# A nanobody against the polyisoprenoid-binding protein YceI

Target, YceI from Ohtaekwangia: MKKSSLLEISVSDSRNSSIGFTLDRNMGEALTGTFVDFDATMLLLEADLSTAVLKMAIYTDSVKAKDVWLERRFKGSTCFRVNEYRTITFQSTDWEKISNNEYLLYGKFCLCGIYKYVVFEITDHGTTMDADGKTKLLKLEFKGNIKRFDFNIARGISSWDISEDIELHGIMAFKTEVSTADARHSRIEADHLFHEGYL

Starting nanobody (VHH): QVQLVESGGGLVRTGGSLRLSCAASGSIFRILSMKWYRQAPGLQREWIATILPKGIINYASSVEGRFTGSRENEETVYLYLNNLEPEDTAVYYCEVTGIRTRKNYWGQGTQVTVSS

Here is the predicted structure of the unmutated complex.
Amino acid sequence: MKKSSLLEISVSDSRNSSIGFTLDRNMGEALTGTFVDFDATMLLLEADLSTAVLKMAIYTDSVKAKDVWLERRFKGSTCFRVNEYRTITFQSTDWEKISNNEYLLYGKFCLCGIYKYVVFEITDHGTTMDADGKTKLLKLEFKGNIKRFDFNIARGISSWDISEDIELHGIMAFKTEVSTADARHSRIEADHLFHEGYL
Amino acid sequence: QVQLVESGGGLVRTGGSLRLSCAASGSIFRILSMKWYRQAPGLQREWIATILPKGIINYASSVEGRFTGSRENEETVYLYLNNLEPEDTAVYYCEVTGIRTRKNYWGQGTQVTVSS
């Protein structure tokens, strides 16, 4: 029996996306930041999120904070070292469906040149049409946690002063594309992207 | 109510081994992670390992290669402590984090003492 599959390639829409992080403090206001430049690509079969392969690169020098001093600290030698480590990367390895709109997303996370496996809680907010009426937008809310000491971030600062946990959070919007070519043609295009390292 | 019980601590000689366990009881929600910490007298609590679903385990560098975590089921994890040294003497704690609730639950700990 011949089985035909619709293969979709989706790319991040930074205008409708946000990537943030939070470090709590025992005394005082939490330290927060965002990354405004990033690229993500997602490959799906039959519009089924549980089949997805996701790759992401976050450009570390795009970090923003509430003031220039905190922003410089995030970019500097005690944190992201943006001149040395230009990207934070994520490559998905598996999905687990929890409910109709909730998933666990597993993958390899690289920060400051150090790889660790992580898990994100994903809420699928569904697909809407972009303002142009032609492009489908899939919005996924994510929440995750990493240990800053694993990545040599602010190791000289006690976990009592600044939490060892970095909370990762945000919304990723993906522009959903539907190929008009047959399944073989669409698969060849996706394989090309994988071989070029975008996926 | 959710209760966590750590067990398996005790007195061992240098180079010995122990298996610690952490069991959640009364739990009715999905568990995201089970973490091991330790605290020696006069020191801050130290993270040791995080046990995630699907057999994914992250270790602190201080114990990698000597300690091995495993998950028996959703509510029970183990920590195998091998090649123990006096510096491993501490109370070992388990922390559980549930999906959605973000509520952390802690046990009372189990004492590990490593003699020379």

The site lay mostly on the target's β-strands. In the starting complex, the nanobody's CDR1 and CDR2 covered the target's Leu104, Tyr106, Tyr117 and Val119 and formed salt bridges with Asp94 and Glu96. CDR3 lay around the target's Glu121, and framework residues reached Lys147 and Asp150.

All complexes here were modeled, and every binding outcome is a prediction drawn from them rather than a measurement. Each mutant was compared with the baseline, the best design up to that point. Residues are numbered sequentially along each chain, not by an antibody scheme, and all swaps are in the nanobody.

## 1. L52F

With L52F in CDR2, predicted binding was essentially unchanged. Leu52 had packed against the target's Val119, and the phenylalanine reached Tyr117 as well. Elsewhere, the binder's Arg102 gained a salt bridge to Glu167, while its Leu32 and Ile99 lost contact with the target's Leu104 and Ile98, respectively. Gains and losses may have canceled, and the baseline kept leucine.

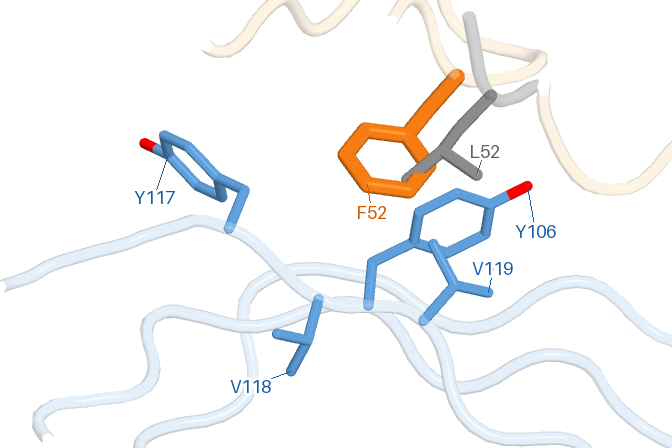
L52F beside the target's Tyr106, Tyr117 and Val119, with the old side chain gray, the new one orange and target residues blue. Each close-up shows one of several predicted models, with close polar atoms joined by dashes; the text counts only contacts that most of the models share.

## 2. L32Y

The CDR1 swap L32Y was predicted to be deleterious. Leu32 had rested on the target's Leu104, Val119 and Glu121, whereas the mutant could not be docked with confidence. A rigid, hydroxyl-tipped ring may have been too bulky for this largely aliphatic patch. The swap was dropped.

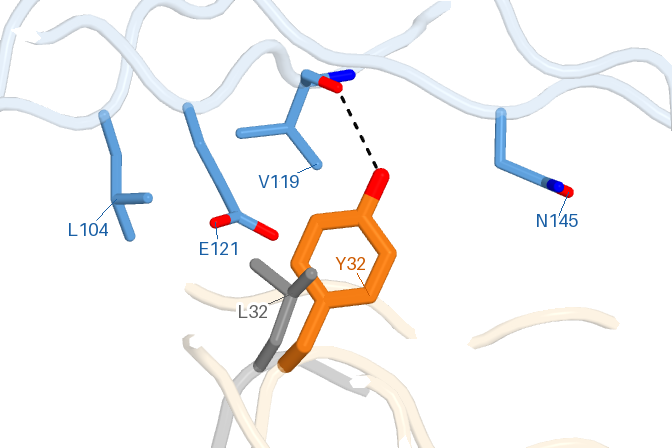
L32Y with the target's Leu104, Val119 and Glu121.

## 3. L52W

L52W reduced predicted binding and was discarded. Leucine's contact with the target's Val119 gave way to an uncertain binding mode. Since phenylalanine had been tolerated, the likely problem was the greater size of the indole rather than aromatic character itself.

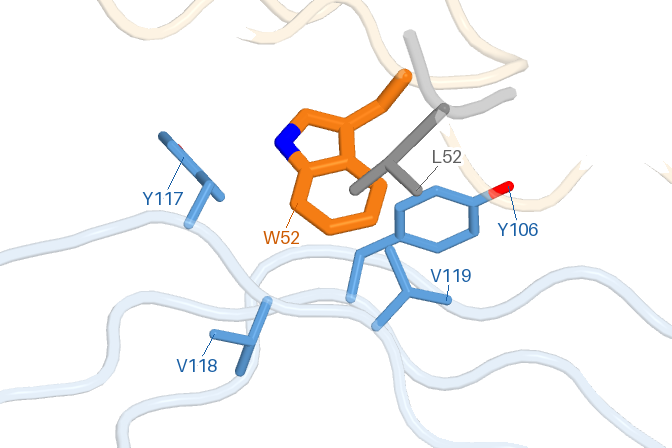
L52W near the target's Tyr106, Tyr117 and Val119.

## 4. R100G

Predicted binding improved with R100G in CDR3. Arg100 had formed a salt bridge with the target's Glu102 and a backbone hydrogen bond to Glu121. Glycine kept the hydrogen bond, which needs no side chain, but gave up the bridge, and the binder's Arg102 stopped packing against Lys143. These losses do not explain the gain, though glycine may have let the loop settle with less strain. This mutant became the baseline.

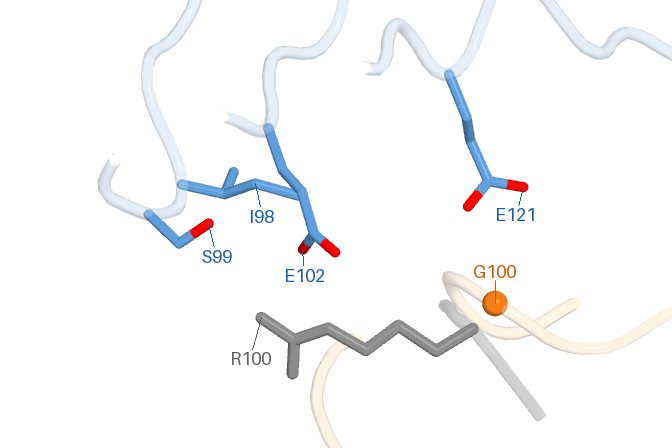
R100G with the target's Ile98, Glu102 and Glu121.

## 5. N58F

N58F, in CDR2, was predicted to be strongly deleterious. Asn58 had both packed against the target's Tyr117 and hydrogen-bonded to its backbone. No reliable pose emerged with phenylalanine, whose ring cannot make that bond and may have left a polar backbone group without a partner. Asparagine stayed.

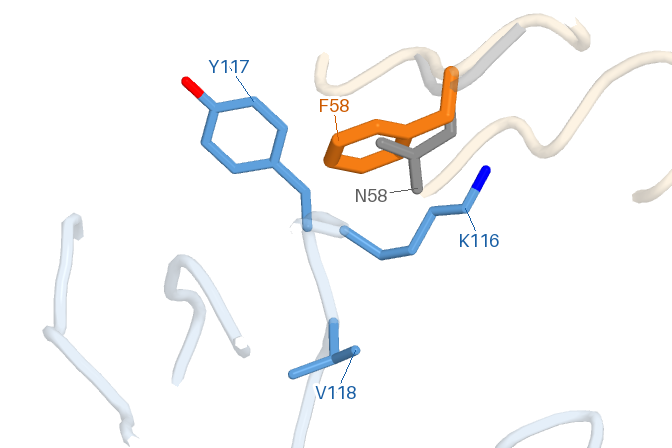
N58F laid onto the earlier design's pose, beside the target's Lys116 and Tyr117.

## 6. P53S

Swapping in serine with P53S reduced predicted binding. Pro53 in CDR2 had lain against the target's Tyr106, and the mutant's placement was uncertain. Proline rings pack well on aromatic faces and stiffen loops, so serine may have cost both surface and shape. Proline was retained.

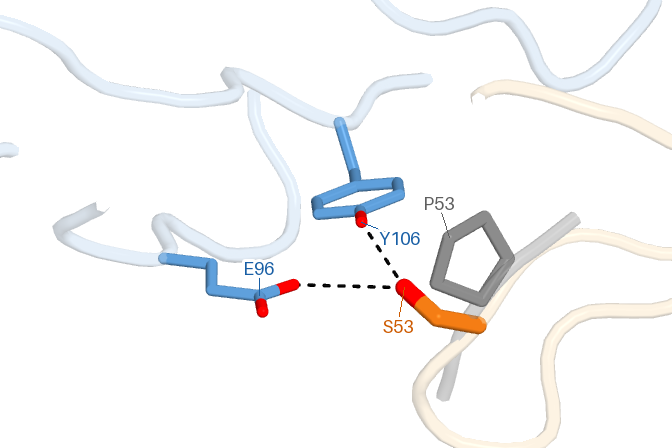
P53S with the target's Glu96 and Tyr106.

## 7. L32V

Predicted binding fell sharply with L32V, which was not kept. The baseline's Leu32 packed on the target's Leu104 and Val119, but the mutant had no dependable pose. Valine is hydrophobic too, yet one carbon smaller, and perhaps could not span the patch.

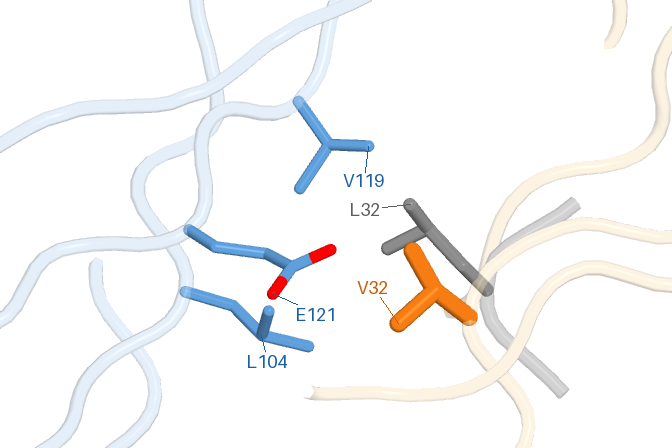
L32V facing the target's Leu104, Val119 and Glu121.

## 8. N58L

For N58L, predicted binding was greatly reduced. Asparagine's hydrogen bond and packing at the target's Tyr117 were replaced by a complex that could not be modeled confidently. Leucine is close to asparagine in size and shape, which points to lost polarity more than to bulk. The baseline stood.

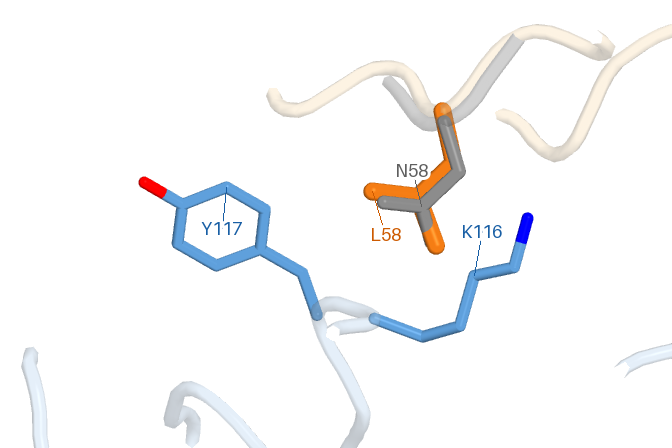
N58L superimposed on the earlier design's pose, next to the target's Lys116 and Tyr117.

## 9. N58D

N58D was predicted to be beneficial and joined R100G in the baseline. Like asparagine, aspartate packed on the target's Tyr117 and hydrogen-bonded to its backbone. A carboxylate is a strong acceptor, so it may have made that bond more effectively.

The framework contacts shifted too. The binder's Tyr37 gained packing and a hydrogen bond with the target's Asp150, and its Gln44 bonded to Arg155, while its Lys35 stopped packing against the like-charged Lys147. Any of these could have contributed.

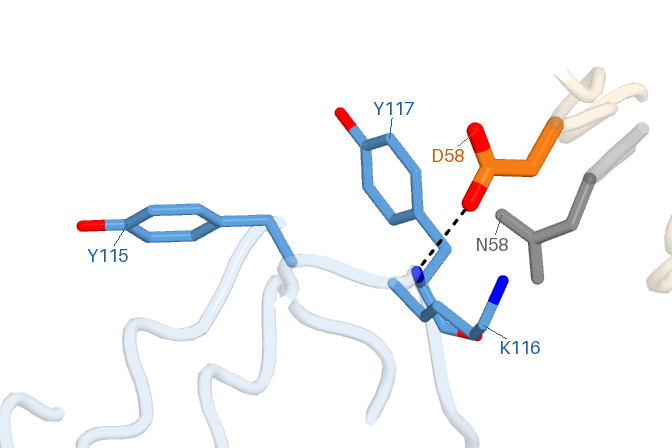
N58D alongside the target's Tyr115, Lys116 and Tyr117.

## 10. N104S

In CDR3, N104S improved predicted binding. The binder's Asn104 had hydrogen-bonded to the target's Asp165, and serine bonded to Lys147 instead. The shorter side chain may have allowed better geometry with this new partner. The swap was carried forward.

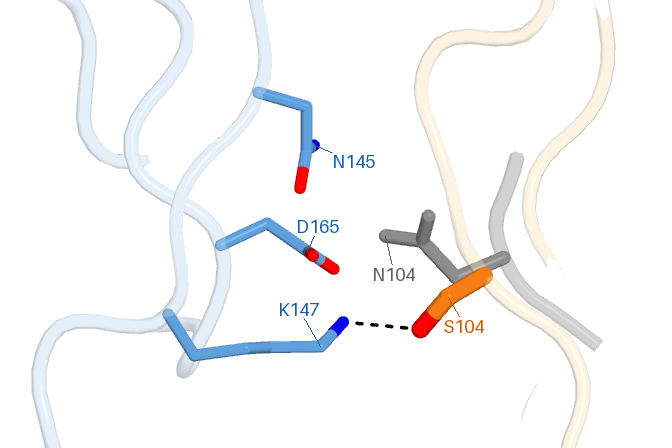
N104S among the target's Asn145, Lys147 and Asp165.

## 11. I99L

The CDR3 swap I99L was predicted to be neutral. Ile99 had packed against the target's Glu121. Leucine did so too and added Ile98, while the binder's Leu32 also picked up Glu121. The extra packing brought no clear benefit, suggesting that either isomer fitted here, and isoleucine remained.

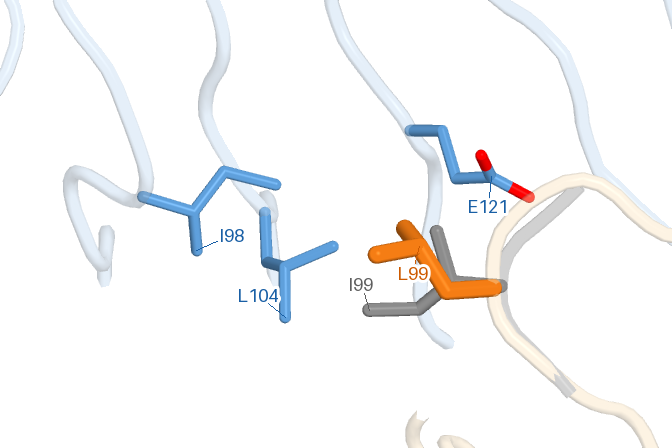
I99L with the target's Ile98, Leu104 and Glu121.

## 12. D58A

D58A greatly reduced predicted binding and was set aside. Where aspartate had packed on the target's Tyr117 and bonded to its backbone, alanine only grazed it. New packing between the binder's Lys54 and the target's Glu96 did not compensate. With small, medium and large nonpolar residues all faring poorly at position 58, the hydrogen bond appeared to be what mattered.

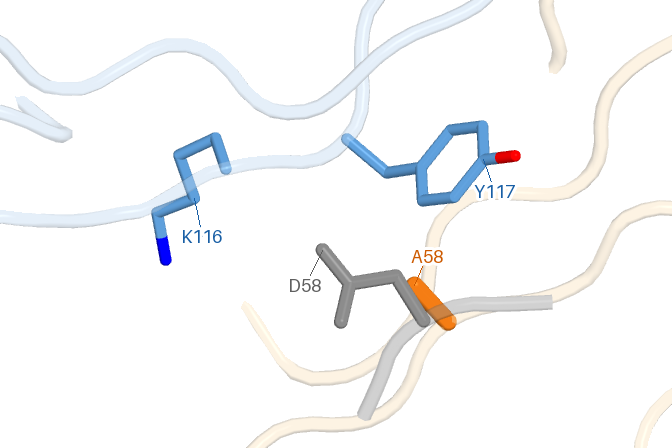
D58A beside the target's Lys116 and Tyr117.

## 13. L52P

A strongly deleterious effect was predicted for L52P. In this baseline, Leu52 lay against the target's Tyr106 and Tyr117, whereas the proline mutant found no convincing pose. Proline has less reach and, placed directly before the binder's Pro53, may have distorted CDR2. Leucine was kept.

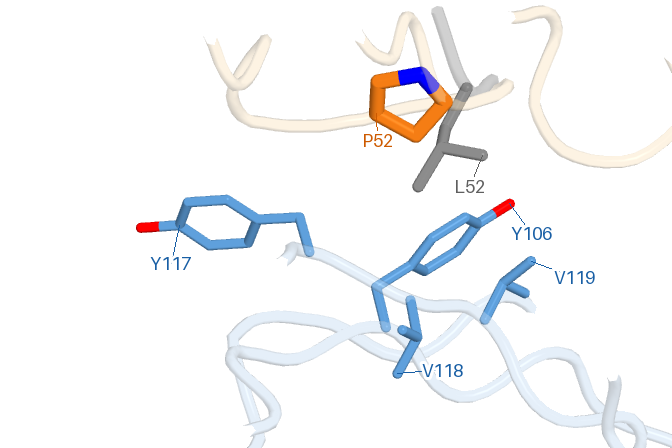
L52P near the target's Tyr106, Tyr117 and Val119.

## 14. G98N

With G98N in CDR3, predicted binding was reduced. Gly98 had only brushed the target's Glu121, and asparagine made no lasting contact with the target. Farther away, the binder's Arg30 lost its salt bridge to Glu96 and its Lys54 stopped packing on Asp94. The effect was probably indirect, through a change in loop shape or seating. Glycine stayed.

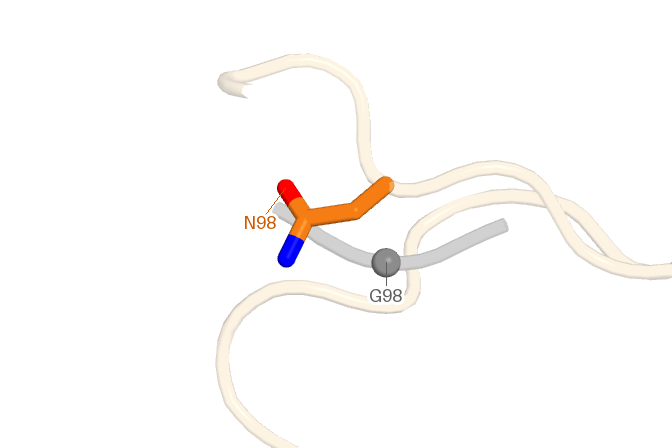
G98N, with no target residue close enough to be drawn.

## 15. S104P

S104P brought a large reduction in predicted binding. Serine's hydrogen bond to the target's Lys147 was replaced by packing against Asp165, and the binder's Gln44 no longer packed on Arg155. Unlike serine or asparagine, proline offers these charged residues no polar side chain, and it may also have bent the end of CDR3. The baseline kept serine.

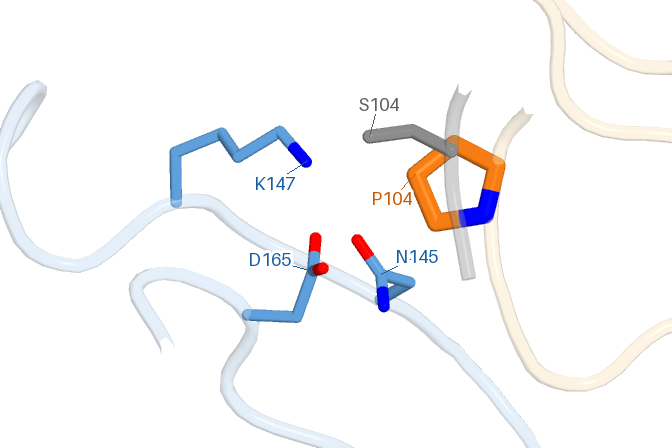
S104P with the target's Asn145, Lys147 and Asp165.

## 16. L32I

L32I was predicted to be beneficial and was adopted. Isoleucine packed on the target's Leu104 and Val119 just as leucine had, so the contacts alone do not explain the improvement. Valine shares its β-branching but had fared much worse, suggesting that the branched shape helped only when leucine's volume was preserved.

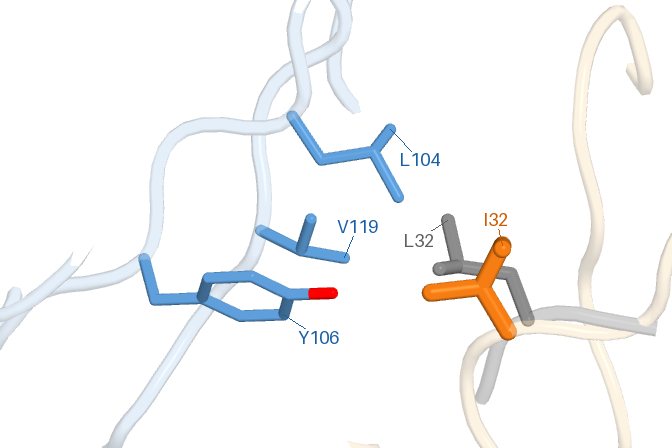
L32I against the target's Leu104, Tyr106 and Val119.

## The final design

The best design overall combined L32I, N58D, R100G and N104S. Its predicted binding was greatly improved over the start, and its interface was modeled with confidence.

Final sequence: QVQLVESGGGLVRTGGSLRLSCAASGSIFRIISMKWYRQAPGLQREWIATILPKGIIDYASSVEGRFTGSRENEETVYLYLNNLEPEDTAVYYCEVTGIGTRKSYWGQGTQVTVSS

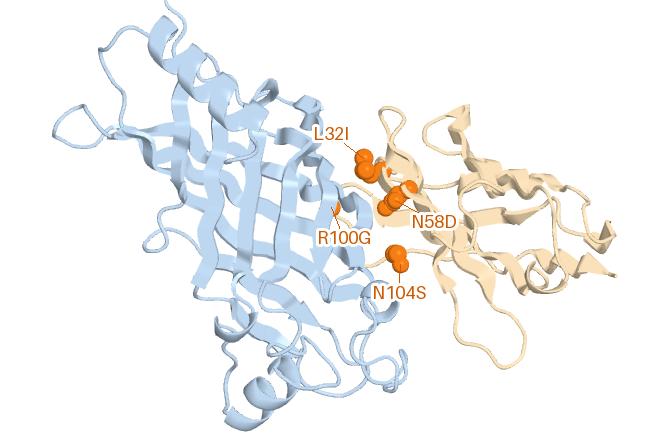
The whole final complex, with the target pale blue, the binder pale orange and the side chains that differ from the start as orange spheres.

## What this target wants

The predictions favored a short hydrogen-bond acceptor at binder position 58, facing the backbone of the target's Tyr117, with aspartate ahead of asparagine. At position 32, they favored a medium-sized aliphatic side chain over the target's Leu104 and Val119, with isoleucine ahead of leucine. Position 52 accepted leucine or phenylalanine, and proline was preferred at 53, against the target's Tyr106.

In CDR3, the models favored small residues at three positions: glycine at 98, glycine at 100 with its backbone bonded to the target's Glu121, and serine at 104 bonded to Lys147. Position 99 took isoleucine or leucine.

The final model also had salt bridges from the binder's Arg30, Arg45, Glu95 and Arg102 to the target's Glu96, Glu164, Lys147 and Glu167, respectively. The framework's Tyr37 and Trp47 packed on the target's Asp150. None of these binder positions was varied, so their importance remained untested.

The predictions weighed most heavily against nonpolar residues at 58, valine at 32 and proline at 52 or 104. They also disfavored oversized rings, namely tyrosine at 32 and tryptophan at 52, along with serine at 53 and asparagine at 98.